Q: The target is a fibronectin type-III domain of rat receptor-type tyrosine-protein phosphatase C: RPGKVNGMKTSRASDNSINVTCNSPYEINGPEARYILEVKSGGSLVKTFNQSTCKFVVDNLYYSTDYEFLVYFYNGEYLGDPEIKPQSTSYNS

The starting binder is a nanobody: QVQLVETGGGLVQPGGSLRLSCTASGFTFSIGIRTWYRQAPGKQRELVAVILSDGEPLNYTDSVRGRFTISRDNTKNMVYLQMNSLKPEDTAVYYCNVVGSDSWGQGTQVTVSS

Backbone model:
């Protein structure tokens, strides 16, 4: 199985958008590299992304809201366990 | 706690079809990335198929691509594996799971033999 992604970071891009970045796992152990991002609020799925690079811009979020970001790595054969980071949006200015 | 129950396995001839079902319970919310694995005697458990929380299949292992279809019904908290054109190499105990969970069901035996 691939490892968890490394260096996962979340940061506000605007009052209602959040950037999520990471690096590949140390152990990929497969022919492909896909990054899956799930965005949750209160345990409910809000958005899903499937990209070849670990650079996500998550927009159109509610203001002043707590989110949970889960990034998985898919190596073409196996899906790794997620790395998880919380991040909230800011007040609507 | 997650509880997983696999059903639909059985004995089938080569070229036949089976549909496996996965019931999950113990969630407050039943949405997660869902998977099917299989384990043949003397081998390690291998990933067969992955479906995203929104119902989009992510991928299949090469040996089943084009023959197996993963699907889900989030209103029933069900995940399915349609297995067509079955081969003796597909013989295994099949398990469903939720990514990030350490909980496993008993599995369902699939045997493909003439």
């Amino acid at each position: 199985r691939p490892g968890k992604v490394n260096g996962m970071k979340t940061s506000r891009a605007s009052d209602n958008s959040i950037n999520v970045t990471c690096n590949s796992p140390y152990e990929i152990n497969g022919p492909e590299a896909r990054y899956i991002l799930e965005v949750k609020s209160g345990g409910s799925l809000v958005k899903t992304f499937n990209q070849s690079t670990c650079k996500f811009v998550v927009d159109n979020l509610y203001y002043s809201t707590d989110y949970e970001f889960l990034v998985y790595f898919y190596n073409g054969e196996y899906l790794g366990d997620p790395e998880i980071k919380p991040q909230s949006t800011s007040y609507n200015s | 706690q997650v509880q997983l129950v696999e059903t639909g396995g059985g004995l089938v001839q080569p070229g036949g079809s089976l549909r496996l079902s996965c019931t999950a319970s113990g969630f407050t919310f039943s949405i997660g990335i869902r998977t099917w694995y299989r384990q043949a005697p003397g081998k390690q458990r291998e990933l067969v198929a992955v479906i995203l929380s929104d119902g989009e299949p992510l991928n299949y292992t090469d040996s089943v691509r084009g023959r197996f279809t993963i699907s889900r019904d989030n209103t029933k908290n069900m995940v399915y594996l349609q297995m067509n054109s079955l081969k003796p190499e597909d013989t295994a105990v099949y398990y469903c799971n939720v990514v990030g969970s350490d909980s496993w069901g008993q599995g369902t035996q699939v045997t493909v033999s003439s």

How does it sit?

A: All structures and binding outcomes here are computed, not measured. Numbering is sequential along each chain, with no antibody scheme. In CDR1, Phe29 rests on target Gly43, Ile31 on Leu45, and Ile33 on Glu38, Tyr72 and Leu79. In CDR2, Ser53 hydrogen-bonds to target Glu38, while Leu58 and Asn59 meet Tyr74. CDR3's Val99 lies against target Tyr72 and Leu79, and framework Leu47 against Tyr78. Each mutant is compared with the parent, the best design so far.

Q: Which way does Ile33Trp shift affinity?

A: Downward, the prediction says. Ile33 fits against target Glu38, Tyr72 and Leu79, whereas the mutant has no reliable pose. The indole is probably too bulky there.

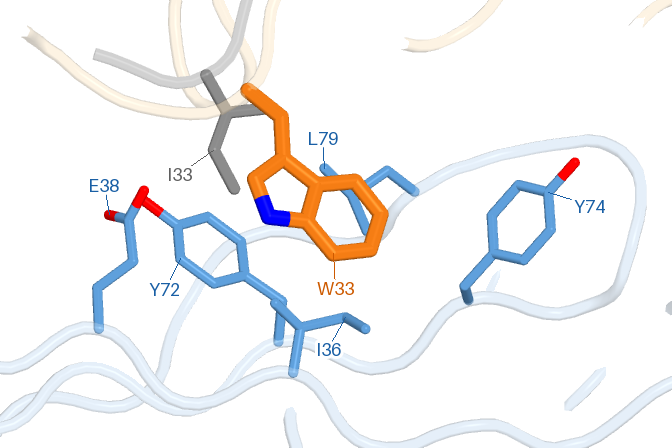
Ile33Trp near target Glu38, Tyr72 and Leu79, with the old side chain gray, the new one orange and target residues blue. The close-ups each come from a single predicted structure, whose polar contacts are dashed; only those that persist from model to model count as bonds in the text.

Q: Could Phe29Asp give a tighter hold?

A: No, the predicted hold stays similar. Aspartate gives up the ring's contact with target Gly43, and binder Leu47 leaves Tyr78. Neither contact seems essential.

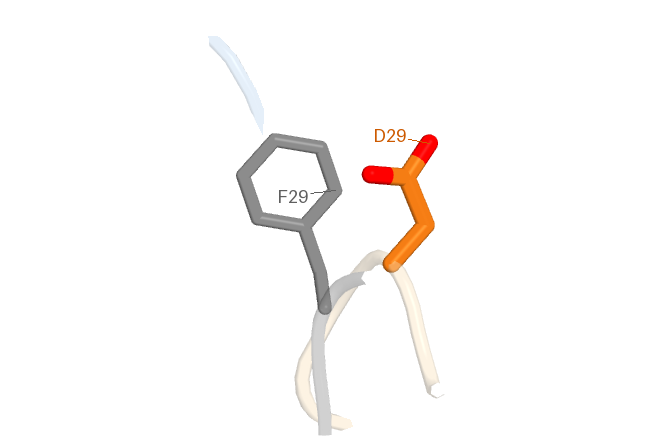
Phe29Asp, with no target residue close enough to draw.

Q: What is the effect of Phe29Ser?

A: Nothing discernible in computed affinity. Serine only grazes target Gly43. Binder Ile31 loses Leu45, while Tyr37 gains Tyr78 and Leu47 gains Glu77. Again the phenyl ring looks dispensable.

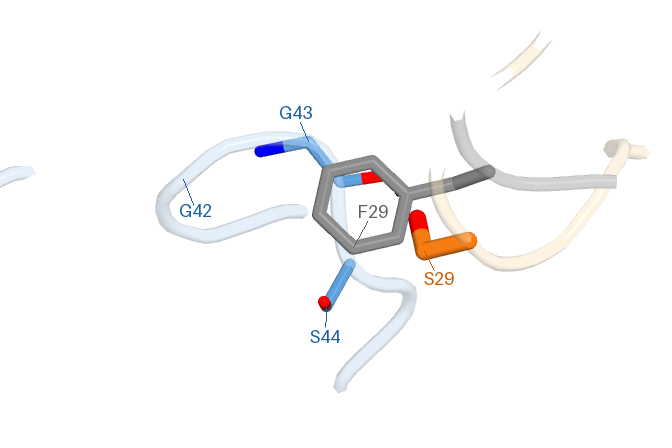
Phe29Ser beside target Gly42, Gly43 and Ser44.

Q: Does binding get worse or better with Arg34Met?

A: Worse, by prediction. Arg34 in CDR1 has no steady target contact, yet the mutant's placement becomes uncertain. Contacts don't explain this; the arginine may support the binder's own structure.

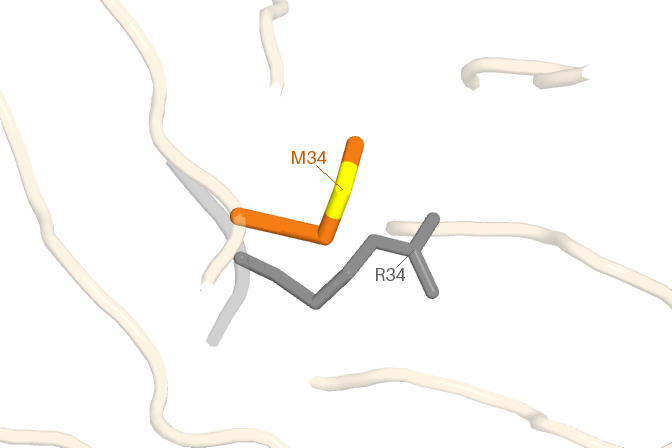
Arg34Met, with no target residue within drawing range.

Q: Predict the direction for Leu58Asp.

A: Affinity is expected to drop. Leu58 lies against target Tyr74, and no dependable pose emerges with aspartate. A short, charged side chain is presumably a poor partner for that aromatic ring.

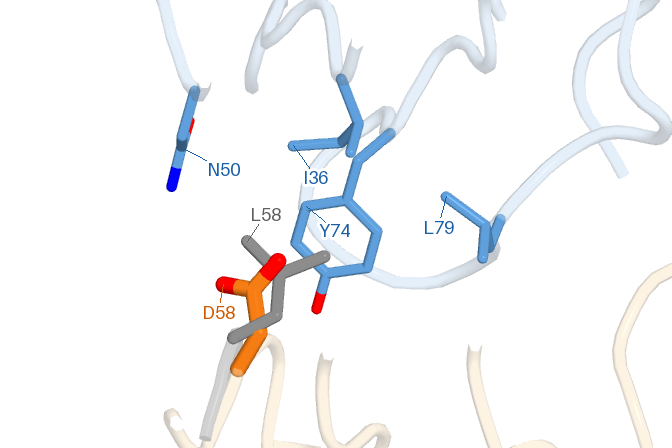
Leu58Asp near target Ile36, Tyr74 and Leu79.

Q: Might Ile31Thr/Leu52Tyr tighten the hold?

A: No, the modelled hold is looser. In the parent, Ile31 contacts target Leu45, and CDR2's Leu52 brushes Ile36 and Thr48. The mutant cannot be placed with confidence. Lost hydrophobic surface at 31 or added bulk at 52 could be responsible.

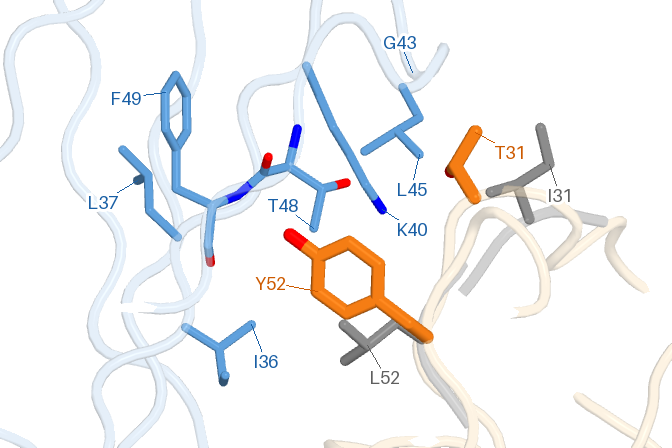
Ile31Thr/Leu52Tyr near target Ile36, Leu45 and Thr48.

Q: How does Ser30Val/Val98Asp affect affinity?

A: Predicted affinity increases, and this becomes the parent. Neither position, in CDR1 and CDR3 respectively, steadily touches the target before or after, though binder Phe29 gains contact with Leu70. The effect may come through loop shape, and neither substitution can be credited alone.

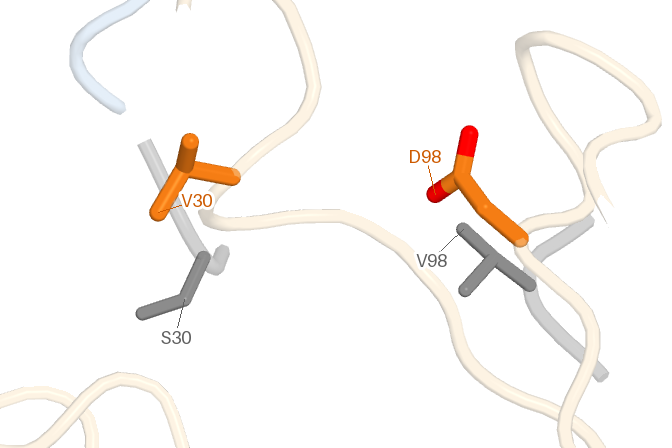
Ser30Val/Val98Asp, with no target residue near enough to show.

Q: Is binding worse or better with Ile33Asn?

A: Better, as computed, so it is carried forward. Asn33 keeps target Leu79 and trades packing on Glu38 and Tyr72 for a backbone hydrogen bond to Glu38. Binder Val50 gains Leu79, while Phe29 loses Leu70 and Asn59 its bond to Tyr74. A compact, neutral polar residue may suit the neighboring carboxylate better than isoleucine does.

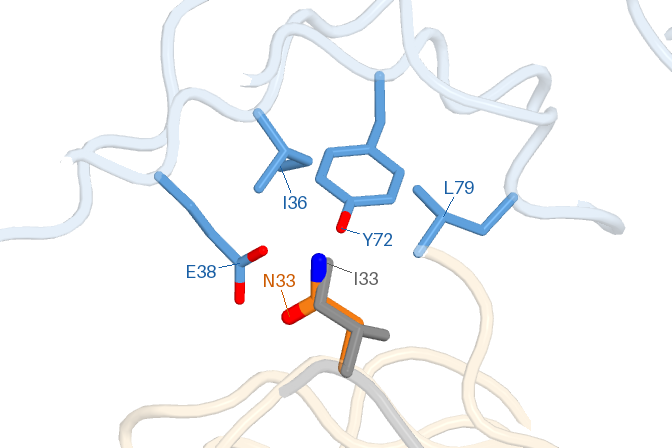
Ile33Asn beside target Glu38, Tyr72 and Leu79.

Q: Where does Thr28Ser/Asn33Asp send affinity?

A: Sharply downward in the prediction. The parent's Thr28 touches target Gly43 and its Asn33 bonds to Glu38, but the mutant finds no convincing pose. Repulsion between Asp33 and Glu38 is plausible, although Thr28Ser may contribute.

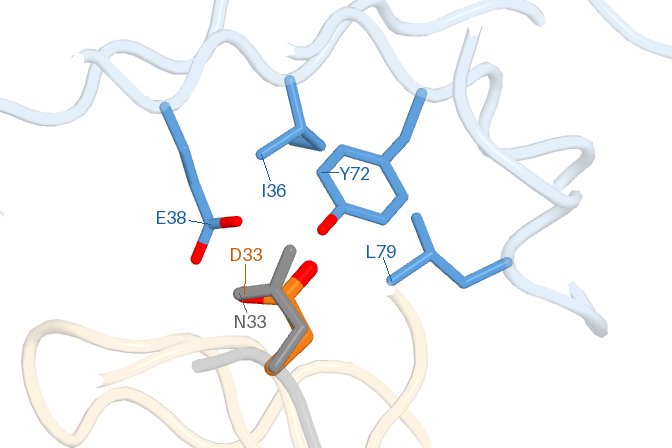
Asn33Asp near target Glu38, Tyr72 and Leu79.

Q: Could Val99Leu strengthen the grip?

A: No, the computed grip is about the same, and valine stays. Leucine keeps target Tyr72 and Leu79 and adds Glu38, but the pose shifts. Binder Val30 gains Leu45 and Val46, Ile31 loses Leu45 and its backbone bond to Lys40, and Asn33 bonds differently to Glu38. Gains and losses apparently cancel.

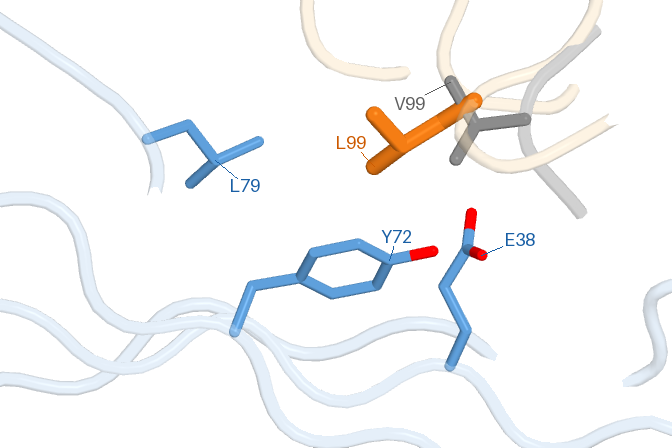
Val99Leu against target Glu38, Tyr72 and Leu79.

Q: Evaluate Ile31Pro.

A: Predicted affinity decreases greatly. Proline retains the backbone hydrogen bond to target Lys40 but loses Leu45. Binder Asn33 loses its bond to Glu38 and Val50 leaves Leu79, while Val30 gains Gly43. Since losing Leu45 is tolerated in other mutants, proline's constraint on the CDR1 backbone may be the real cost.

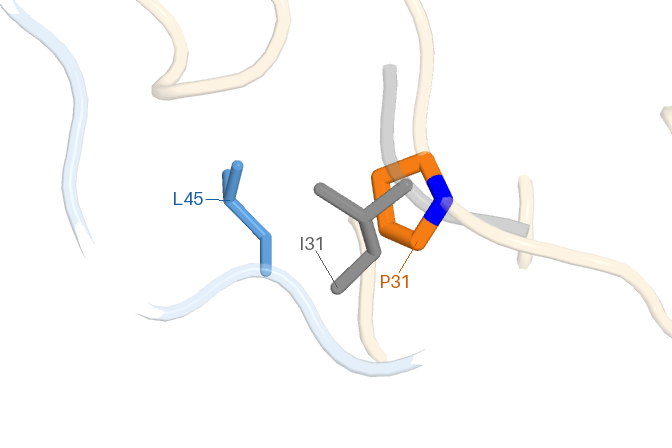
Ile31Pro beside target Leu45.

Q: Does Leu58Glu make binding worse or better?

A: Much worse, according to the model. Leu58 both packs against target Tyr74 and makes a backbone hydrogen bond to it; with glutamate, the pose is unresolved. Both acids fare poorly, suggesting that extra length cannot make up for lost hydrophobicity.

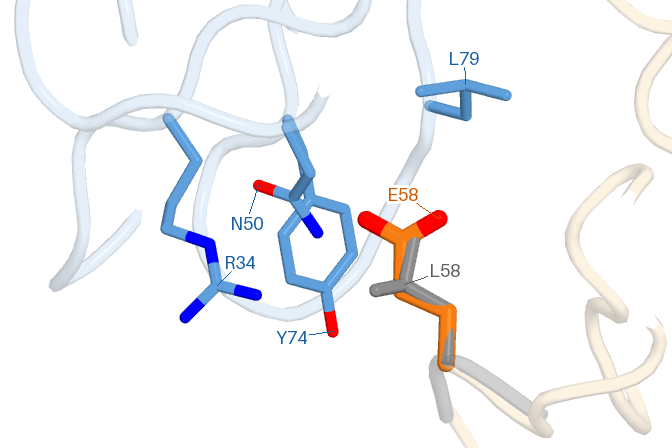
Leu58Glu near target Arg34, Asn50 and Tyr74.

Q: Which direction does Val50Phe/Gly100Phe take affinity?

A: Steeply down, in the computation. Val50 in CDR2 contacts target Leu79, and Gly100 in CDR3 skims Leu70, Tyr72, Pro82 and Ile84. The mutant has no trustworthy placement. Either new ring might crowd the interface.

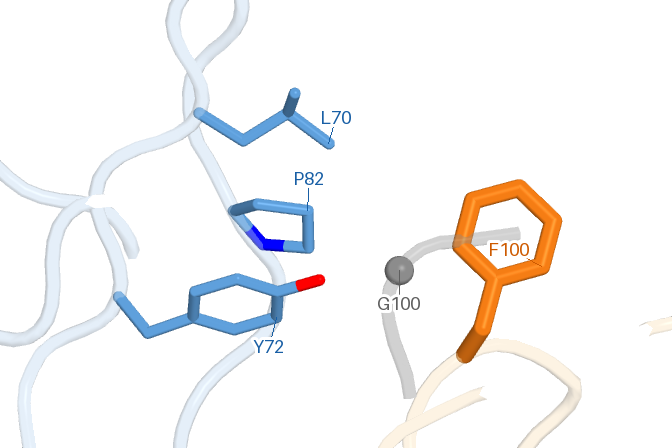
Gly100Phe near target Leu70, Tyr72 and Pro82.

Q: Could Leu52Met hold the target more tightly?

A: No, a far looser hold is predicted. Leu52 sits against target Ile36 in this parent, and methionine leaves the pose in doubt. Both are hydrophobic, so leucine's branched shape may be what matters.

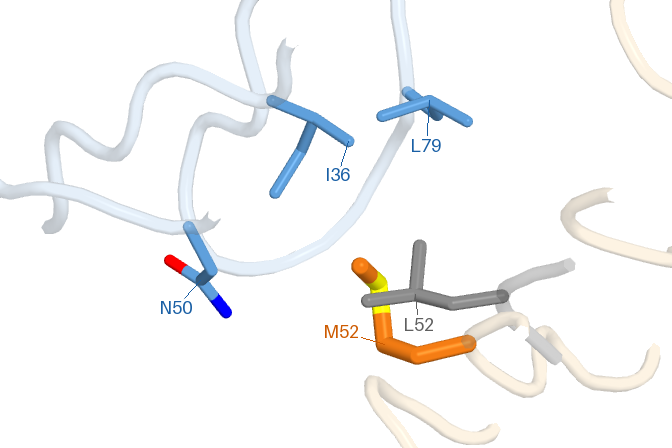
Leu52Met near target Ile36, Asn50 and Leu79.

Q: What does Gly32Asn/Asp98Val do to affinity?

A: Computed affinity falls a long way. Gly32 in CDR1 lightly touches target Glu38 and Lys40, Asp98 has no steady contact, and the mutant yields no credible pose. Position 32 may lack room for a side chain, or reverting 98 may undo an earlier gain.

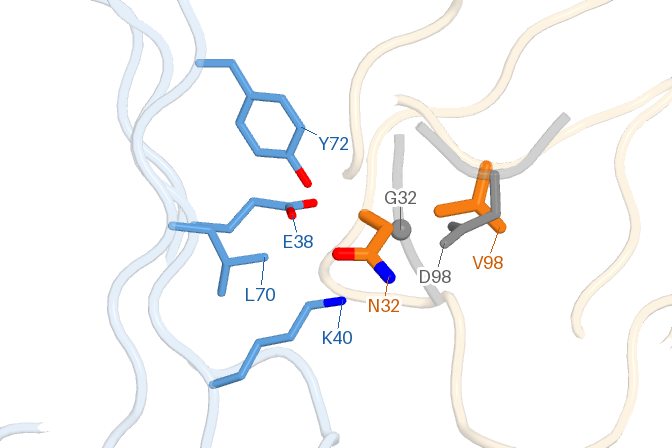
Gly32Asn/Asp98Val near target Glu38, Lys40 and Tyr72.

Q: Worse or better with Phe29His?

A: Better, by prediction, and it becomes the parent. By now Phe29 packs against target Lys40 and makes a backbone-to-backbone hydrogen bond with Gly43. Histidine keeps both and adds a hydrogen bond to Lys40. That may outweigh the loss of binder Ile31's and Asn33's backbone bonds and Val50's contact with Leu79. Unlike aspartate or serine, tried in the starting design, histidine offers a ring and polarity together.

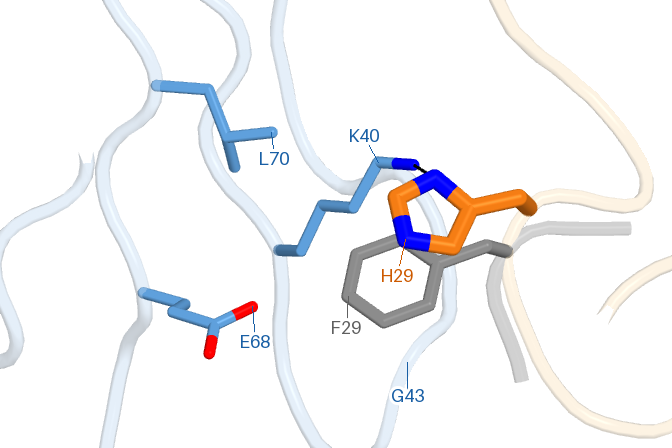
Phe29His beside target Lys40, Gly43 and Leu70.

Q: Which way does affinity move with Asn59Asp/Gly100Arg?

A: Far downward, the model suggests. Asn59 rests on target Glu77 and hydrogen-bonds to its backbone, while Gly100 grazes Tyr72 and Pro82. No reliable pose remains. Aspartate could repel Glu77, or arginine could be too large at 100; their effects cannot be separated.

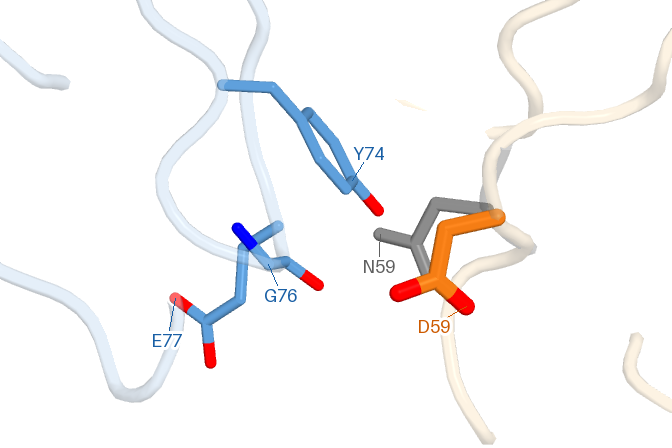
Asn59Asp near target Tyr74, Gly76 and Glu77.

Q: Could Val99Ser give a firmer hold?

A: No, the expected hold is much weaker. Valine covers target Tyr72 and Leu79, whereas the serine mutant has no settled placement. With leucine tolerated, this position appears to need a hydrophobic side chain.

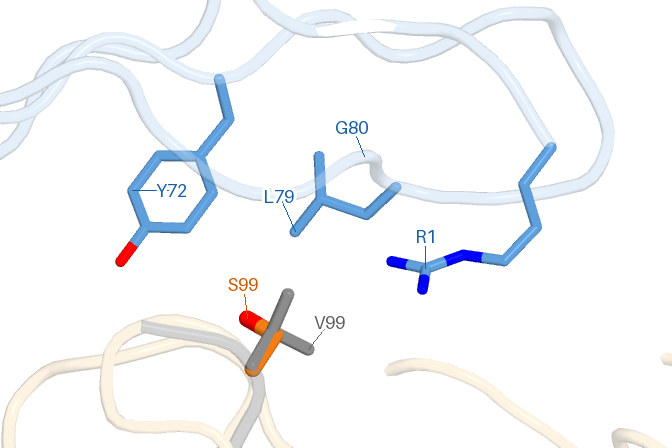
Val99Ser near target Tyr72, Leu79 and Gly80.

Q: Which design comes out best overall?

A: Phe29His/Ser30Val/Ile33Asn/Val98Asp, which has a confidently modelled interface and is predicted to bind far better than the start. Its sequence is: QVQLVETGGGLVQPGGSLRLSCTASGFTHVIGNRTWYRQAPGKQRELVAVILSDGEPLNYTDSVRGRFTISRDNTKNMVYLQMNSLKPEDTAVYYCNDVGSDSWGQGTQVTVSS

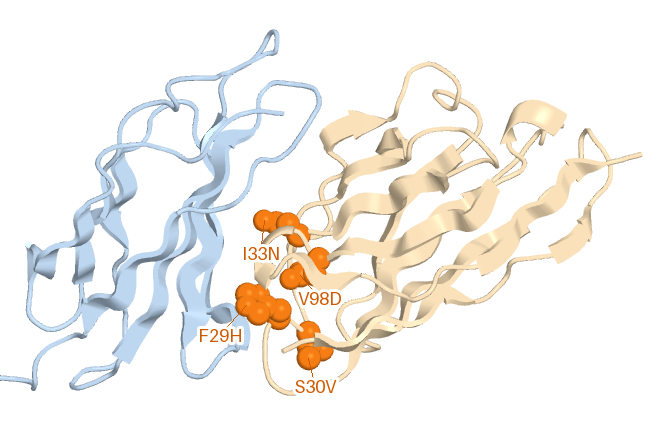
The final complex, with the target pale blue, the binder pale orange and side chains that differ from the start as orange spheres.

Q: What does this target want from a binder?

A: The predictions favor aliphatic side chains on its hydrophobic strand-and-loop surface: valine or leucine at 99 against target Tyr72 and Leu79, Leu58 against Tyr74, and Leu52 against Ile36. Among polar residues, they favor His29 at target Lys40 and a neutral Asn33 by Leu79, with Val30 and Asp98 supported only as a pair. The best design also hydrogen-bonds through Ser53 to target Glu38, Glu56 to Asn50 and Asn59 to the Glu77 backbone.

They disfavor tryptophan at 33, proline at 31, methionine at 34 or 52, acids at 58 and serine at 99. More tentatively, because the evidence comes from paired substitutions, they argue against acids at 33 and 59, which face target glutamates, and against enlarging binder Gly32, Val50 or Gly100.